Side-chain edits to a minibinder for a SnoaL-like protein

The target was a bacterial SnoaL-like domain-containing protein.

Target sequence: MVHITGSKDCGNSPKNLFAQDVAIALETGEIPTGMLSDDVVWHGRATGLIEGIAAVRQTMAKRPAVQSLVIDHAISHGKAAMANGIATLTDGTIRRFSHVFDFTSAKGNCVATITSYFVNRRREE

Starting minibinder: DAERLAEVILEAIDFVLPFFERFANDDADDGGSTAKDRAEKKKFMKKFLKFFLKMLLEEVEEEMRRMRRA

Modelled complex:
Amino acid sequence: MVHITGSKDCGNSPKNLFAQDVAIALETGEIPTGMLSDDVVWHGRATGLIEGIAAVRQTMAKRPAVQSLVIDHAISHGKAAMANGIATLTDGTIRRFSHVFDFTSAKGNCVATITSYFVNRRREE
Amino acid sequence: DAERLAEVILEAIDFVLPFFERFANDDADDGGSTAKDRAEKKKFMKKFLKFFLKMLLEEVEEEMRRMRRA
């Protein structure tokens, strides 16, 4: 079971909370139906350009296991949102990540595009 | 050494550029745009830049540590 600590800055904002949920889904690989559009476009640092929900799910199935996840911030403005934080992988690797999203509409309930960046720090060399 | 650090920086820039272009094109017009709306957009961008720069610095530091171990 992944231990997850959510962001304190989401408050009562449904869009900010949704941005947090998207980051959690991307880091855990468990993506709820409807969260990403069928034609979502994802540009990941390690994966390159990935198009379509099926390709995203297939890529996510190969992710390294995450032991814990801390969401530092999840914020939004208009169609744009971001969420960042720190993941600890089961092998002890510390991954600082940032995900930037565009929603399909300003309502902020479905993701059209994702750009992801991360930095890995090994516990040993 | 310098080439590897440049690659790290360029990759980080590639991450942030589309976001800046979106904000430059998100011209919530003056009909619905106010000084308050522009201030909130600036605040959001500043938060984003702060997080981005923190991640960039961490990657640069990690790359420097890798170089020293050689």

Every structure and every statement about binding here came from computational prediction, and none was measured.

The first variant put isoleucine in place of binder Glu11, which formed a salt bridge with target Arg45, and arginine in place of Lys54, which lay near the like charge of target Arg96. Computed binding stayed level with the starting design, which remained the reference, the best design so far. In a shifted pose, Ile11 lay against target Arg45 and Tyr117, while Arg54 found no lasting partner. New packing may have offset the lost bridge.

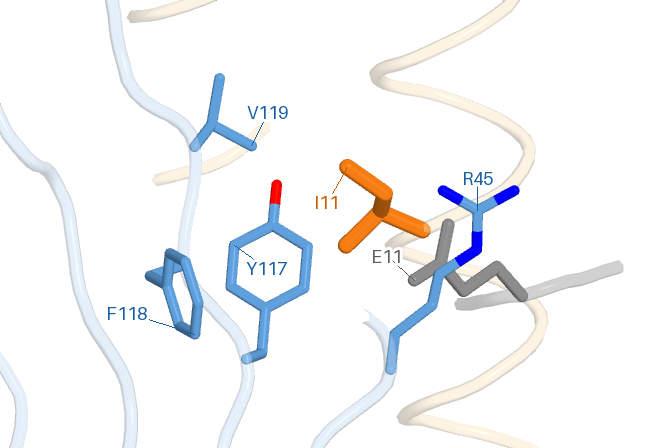
Isoleucine (orange) in place of binder Glu11 (gray), with target Arg45, Tyr117, Phe118 and Val119 (blue). These views use one predicted model apiece and draw its polar contacts as dashes; the text goes by what most predictions agree on, which may be fewer bonds.

Histidine was then tried in place of binder Phe44, along with glutamine in place of Lys54. From the second helix, Phe44 had covered target strand residues Ile75, Ser76, His77, Ala80 and Ala81. This variant scored about even with the reference and was not kept. His44 retained only target Ile75 and Gln54 had no steady contact, but fresh packing by the binder's first helix perhaps compensated.

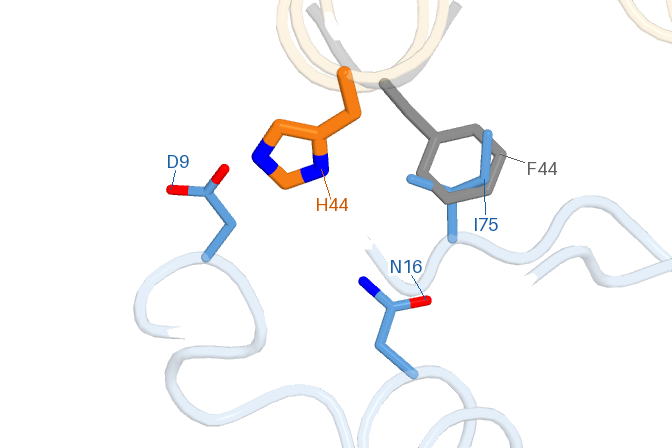
Histidine in place of binder Phe44, the old binder overlaid on the new pose, with target Asp9, Asn16 and Ile75.

A single edit placed isoleucine at binder Phe51, a second-helix residue that rested on target Asn84. Computed binding went up, and the variant became the reference. The pose shifted, with Ile51 meeting target His73, Ile75 and Met82, and the first helix gaining contacts with target Arg45 and Val119. The smaller, branched side chain probably suited this largely nonpolar patch better than the ring had suited a polar amide.

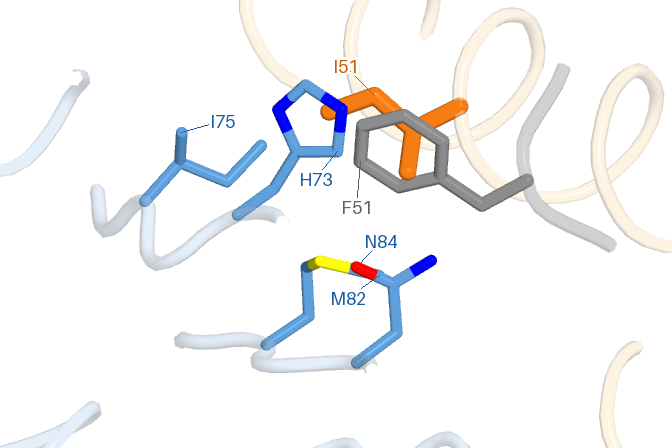
Isoleucine in place of binder Phe51, with target His73, Ile75, Met82 and Asn84.

The next variant had lysine in place of binder Arg22, the salt-bridge partner of target Asp102, and tyrosine in place of Phe44, over the patch around target Ile75. Computed binding was essentially unchanged, and the reference stood. Lys22 preserved the bridge and Tyr44 most of the ring's contacts, as might be expected when both charge and aromatic shape are conserved.

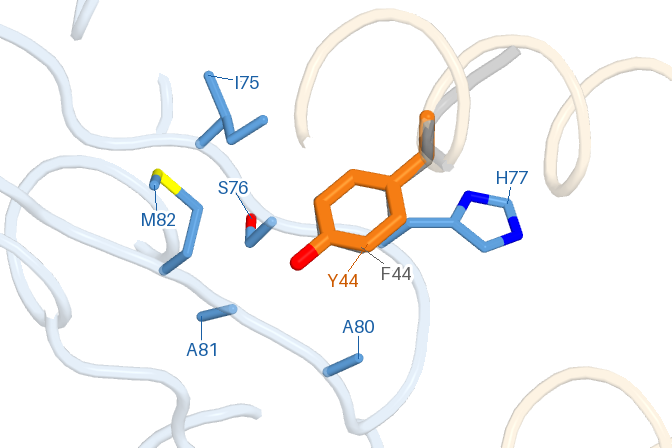
Tyrosine in place of binder Phe44, with target Ile75, Ser76, His77 and Ala80.

Tyrosine in place of binder Phe48 added a hydroxyl to a second-helix ring that touched target Met82. The variant scored below the reference and was dropped. Tyr48 reached target Val100 as well, but binder Ile51 lost Met82 and the first helix also gave up contacts. A hydroxyl among nonpolar side chains may have shed its water without finding a hydrogen bond in return.

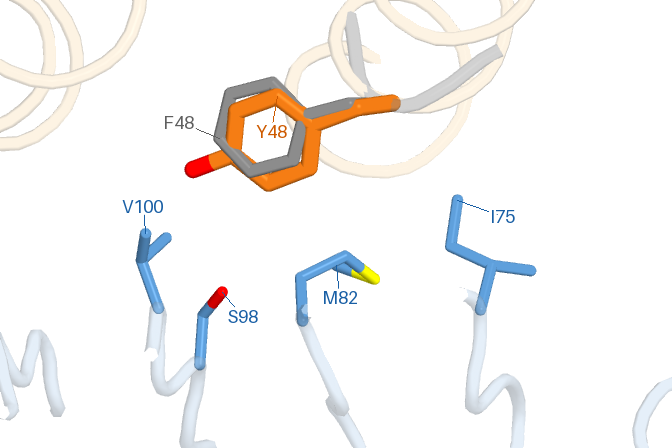
Tyrosine in place of binder Phe48, with target Ile75, Met82, Ser98 and Val100.

Lysine in place of binder Phe15 was combined with leucine in place of Ile51. From the first helix, Phe15 had spanned target Ser98, His99, Val100, Thr115, Ser116 and Tyr117, while Ile51 met His73, Ile75 and Met82. Computed binding went down, and neither edit was kept. The binder moved, Lys15 held only target Tyr117, and Leu51 lacked the Ile75 contact. Exchanging a broadly packed ring for a charge was the likelier cause, though the edits were not separated.

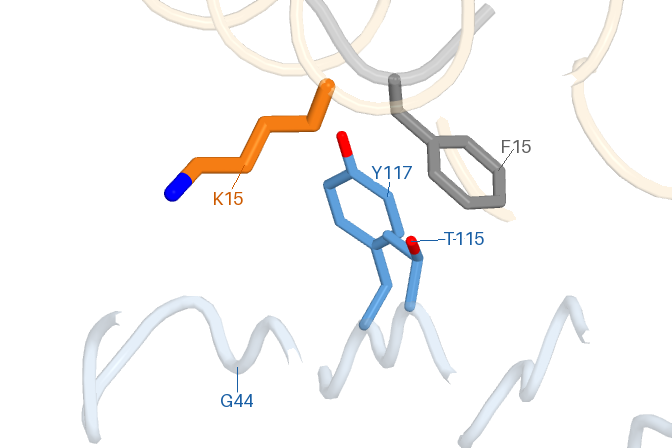
Lysine in place of binder Phe15, the old binder overlaid on the new pose, with target Gly44, Thr115 and Tyr117.

Farther along the second helix, tryptophan took the place of Glu59, which formed salt bridges with target Arg96 and Arg121. This variant scored below the reference and was set aside. Trp59 lay against target Tyr117 and Val119 in an altered pose. Its bulk apparently could not make up for removing an acid from between two arginines.

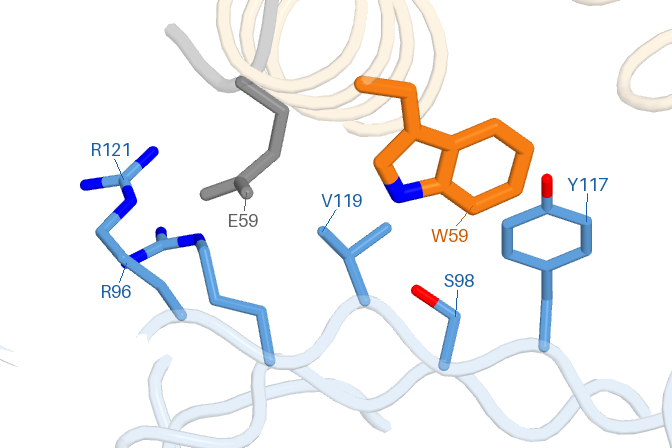
Tryptophan in place of binder Glu59, with target Arg96, Tyr117, Val119 and Arg121.

Glutamine was tried in place of binder Phe44, the ring over target Ile75, His77 and their neighbors. Computed binding went down, so phenylalanine stayed. The pose changed and Gln44 touched only target Ile75, suggesting that a flexible amide covered this surface poorly. Histidine had been tolerated with the same contact, although in an earlier background and beside another edit, so contacts alone did not explain the difference.

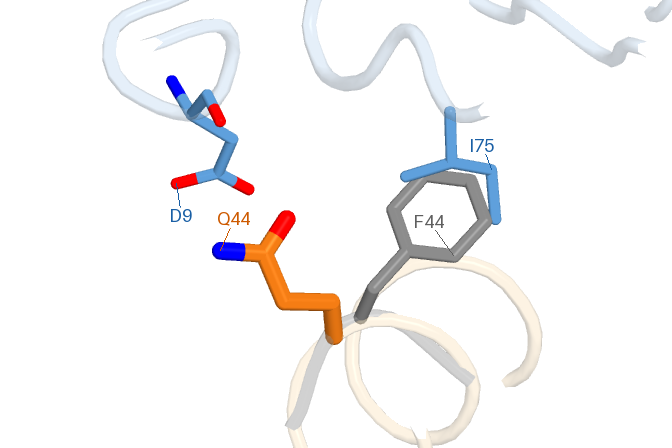
Glutamine in place of binder Phe44, the old binder overlaid on the new pose, with target Asp9 and Ile75.

Leucine in place of binder Phe44 presented an aliphatic side chain to the same target patch. The variant scored below the reference and was discarded. Leu44 reached only target His77. Hydrophobicity alone seemed insufficient, and the substitutions at this position together suggested a preference for a flat ring.

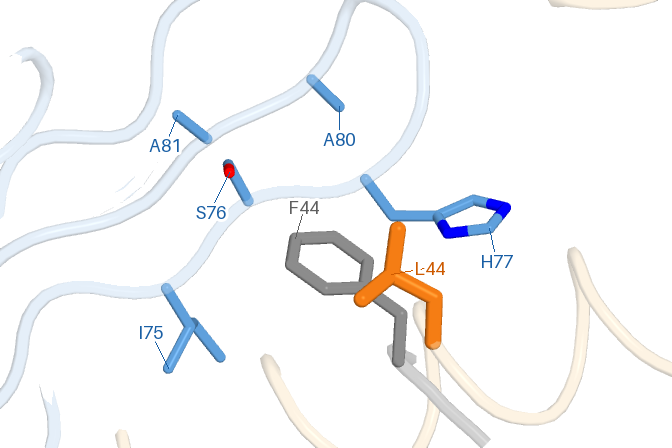
Leucine in place of binder Phe44, with target Ile75, Ser76, His77, Ala80 and Ala81.

In the first helix, aspartate went in place of Glu11 and serine in place of Pro18. In the reference, Glu11 touched target Arg45 and Tyr117 and hydrogen-bonded to the Phe118 backbone, whereas Pro18 had no steady partner. Computed binding went up, and both edits were carried forward. Asp11 formed a salt bridge with target Arg45, and Ser18 grazed Thr115. The shorter acid may have placed its charge better, or removing proline may have steadied the helix.

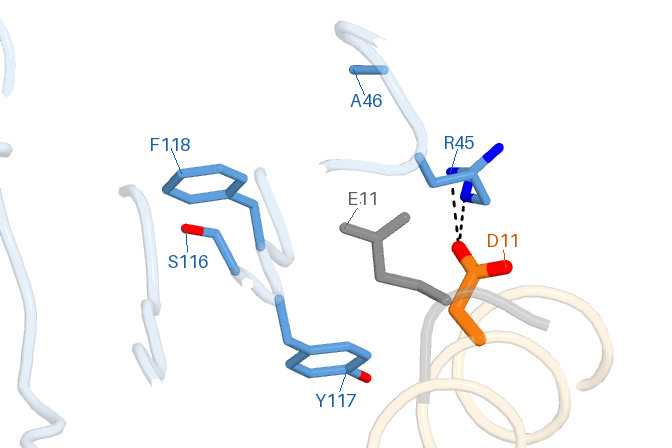
Aspartate in place of binder Glu11, with target Arg45, Tyr117 and Phe118.

Two second-helix edits followed, tyrosine in place of Phe52 and glycine in place of Leu56. Phe52 had rested on target Ser98 and Tyr117, and Leu56 only brushed Tyr117. The variant scored far below the reference and was abandoned. No reliable pose emerged, so its contacts could not be read. A buried hydroxyl, a helix loosened by glycine, or both could have been responsible.

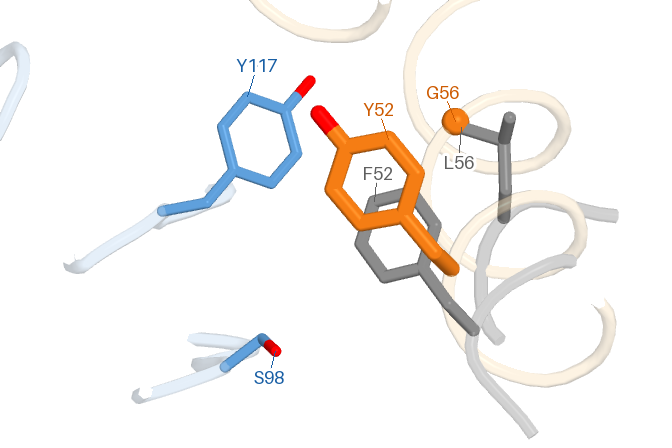
The edits of binder Phe52 to tyrosine and Leu56 to glycine, with target Ser98 and Tyr117.

Methionine was put in place of binder Phe23, a first-helix residue lying against target Ala80. The variant scored above the reference and replaced it. Met23 made only glancing contact with Ala80 and nothing was gained elsewhere, leaving the improvement unexplained by the contacts.

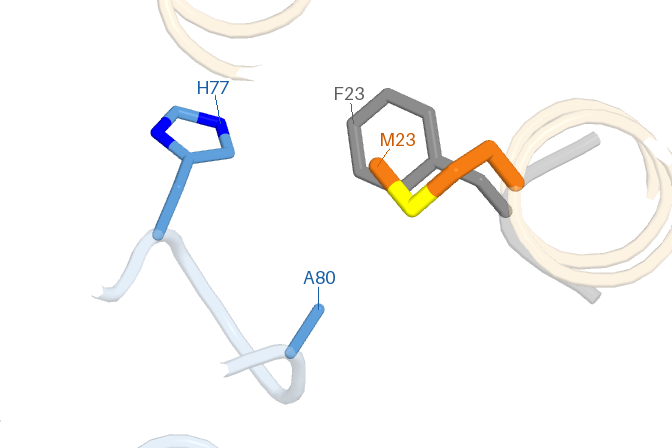
Methionine in place of binder Phe23, with target His77 and Ala80.

Another first-helix pair put isoleucine in place of Val8 and histidine in place of Asp26. Val8 had touched target Val119 and made a backbone hydrogen bond to Tyr117, while Asp26 had no persistent contact. Computed binding went up, and both edits entered the reference. Ile8 kept valine's contacts, whereas His26 settled against target Lys79 and Ala80 and hydrogen-bonded to Asp102. Replacing an acid with a hydrogen-bond donor near that aspartate plausibly helped, but neither edit was tested alone.

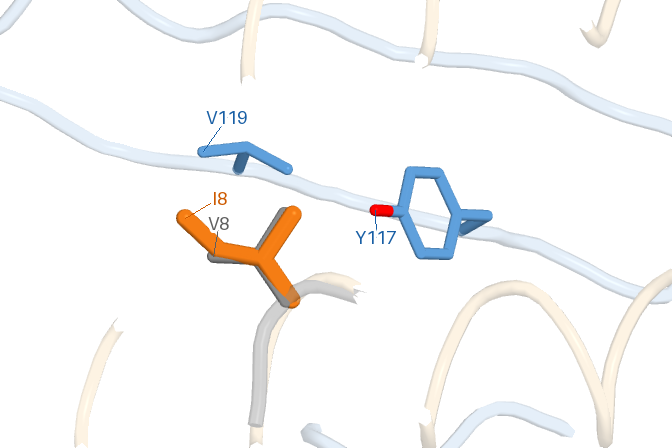
Isoleucine in place of binder Val8, with target Tyr117 and Val119.

Leucine in place of binder Arg22 came with arginine in place of Lys41. Arg22 had a salt bridge to target Asp102 and a hydrogen bond to Thr115, and Lys41 leaned on target His77. The pair scored above the reference and was retained. Leu22 still touched Asp102, Arg41 scarcely reached His77, and binder Asp14 and Glu59 gained contacts with target Arg45 and Arg121, respectively. The bridge thus appeared dispensable, although contacts at the edited positions did not account for the gain.

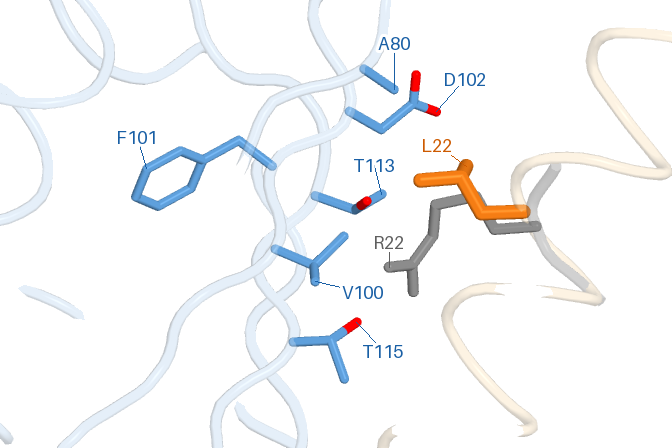
Leucine in place of binder Arg22, with target Ala80, Val100, Asp102 and Thr115.

Glutamate in place of binder Lys47 reversed the charge of a second-helix residue resting on target Ile75. Computed binding held steady, and the edit was not adopted. Glu47 made the same contact, which probably depended on the side chain's carbon stem more than on its charged tip.

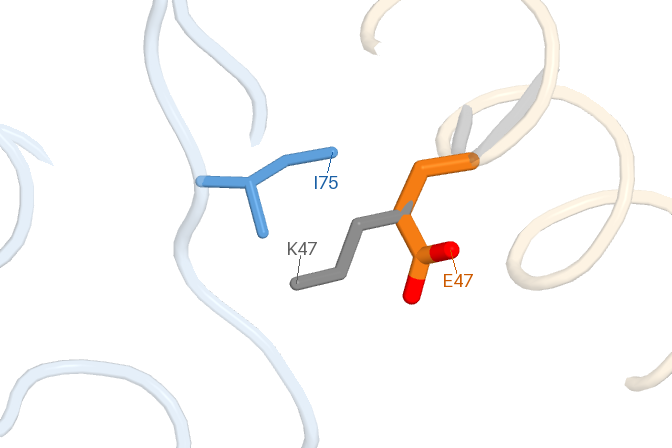
Glutamate in place of binder Lys47, with target Ile75.

Near the end of that helix, lysine took the place of Glu62, which touched target Arg121 and lay close to the like charge of Glu124. The variant scored level with the reference, which was kept. Lys62 still touched target Arg121 but approached Arg96. Binder Arg4 gained a salt bridge with target Glu125, while binder Arg65 and Arg66 lost contacts. One repulsion seemed to have been traded for another.

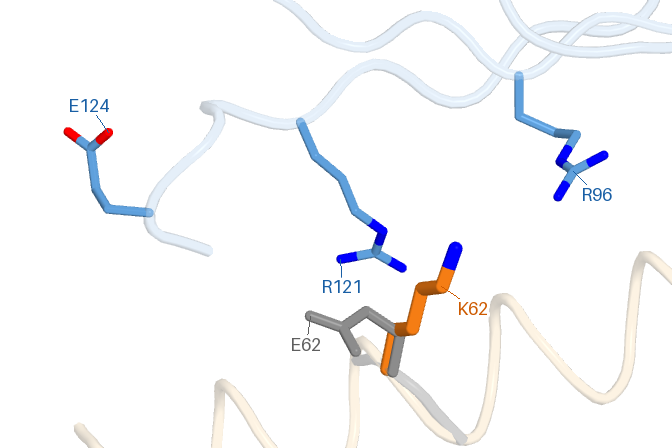
Lysine in place of binder Glu62, with target Arg96, Arg121 and Glu124.

Lysine in place of binder Glu62 was next paired with serine in place of Leu10, a first-helix residue that just skimmed target Arg45. Computed binding showed no clear change, and neither edit was retained. Ser10 was equally peripheral and Lys62 behaved as before, suggesting that leucine had contributed little to the interface.

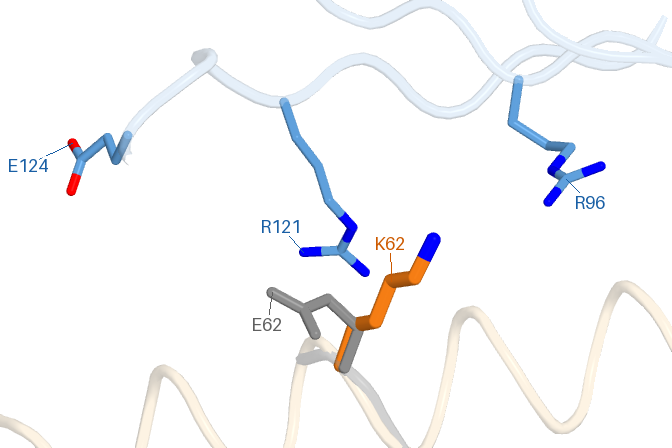
Lysine in place of binder Glu62 in the Ser10 variant, with target Arg96, Arg121 and Glu124.

Glutamate in place of binder Lys47, beside target Ile75, was also combined with lysine in place of Glu62, beside target Arg121. Together they scored about the same as the reference and were not kept. Each new residue repeated the contacts it had made alone, with no sign that the reversals reinforced each other.

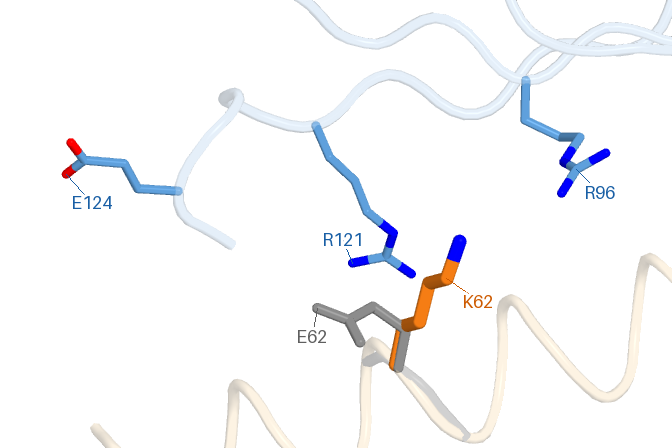
Lysine in place of binder Glu62 in the Glu47 variant, with target Arg96, Arg121 and Glu124.

Glutamine in place of binder Met55, a second-helix residue lying on target Arg96 and Tyr117, was likewise joined to lysine in place of Glu62. Computed binding remained much the same, and the reference stood. Gln55 kept target Arg96, lost Tyr117 and hydrogen-bonded to Asn84 and Ser98, while Lys62 again approached Arg96. Polar bonds may have roughly repaid the lost nonpolar packing.

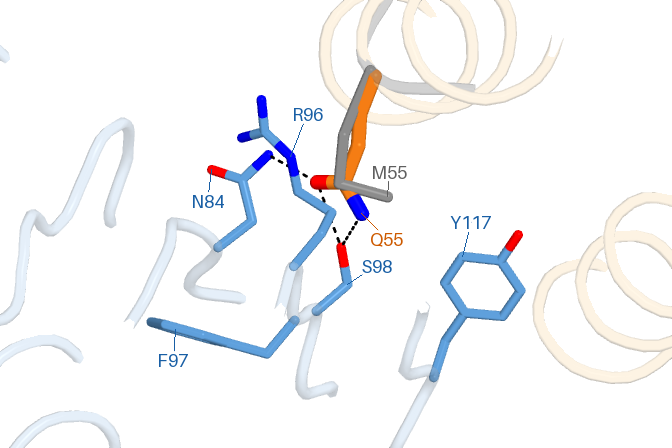
Glutamine in place of binder Met55, with target Asn84, Arg96, Ser98 and Tyr117.

The best design overall was therefore the variant that introduced Leu22 and Arg41, which also carried Ile8, Asp11, Ser18, Met23, His26 and Ile51. Its computed binding was far above that of the start, and its interface was predicted with confidence.

Final minibinder: DAERLAEIILDAIDFVLSFFELMANHDADDGGSTAKDRAERKKFMKKFLKIFLKMLLEEVEEEMRRMRRA

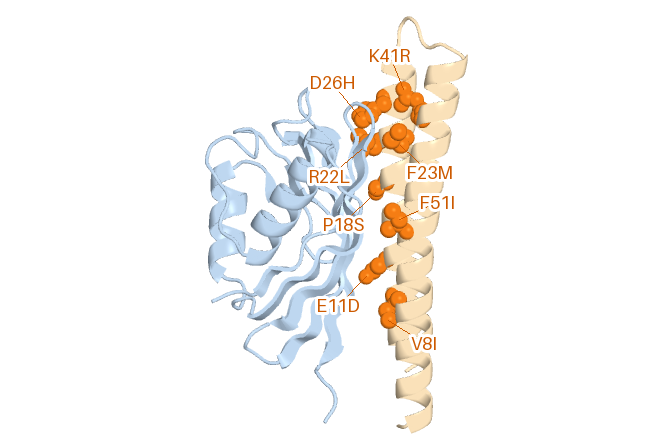
The whole final complex, with the target pale blue, the binder pale orange and side chains that differ from the start as orange spheres.

The predictions favored two helices laying a nonpolar, largely aromatic face across the target's strands. Binder Phe15 covered the region around target Val100 and Tyr117, Phe48 met Met82 and Val100, and Phe52 lay on Ser98 and Tyr117. Binder position 44 did best with a ring over target Ile75 and its neighbors, whereas position 51 preferred isoleucine to phenylalanine, and position 23 preferred methionine.

Around that core, the favored design set acids against the target's arginines, with binder Asp11 and Asp14 at Arg45, Glu58 at Arg96, and Glu59 between Arg96 and Arg121. It also had a hydrogen-bonding histidine at binder position 26, aliphatic residues at 8 and 22, and no proline at 18, though these, like Asp11, arrived in paired edits. Binder positions 10, 47, 54, 55 and 62 tolerated the changes tried. The predictions argued against glutamine or leucine at 44, a hydroxyl on the ring at 48 and tryptophan at 59. On evidence from pairs only, they also discouraged lysine at 15 with leucine at 51 and, most strongly, tyrosine at 52 with glycine at 56.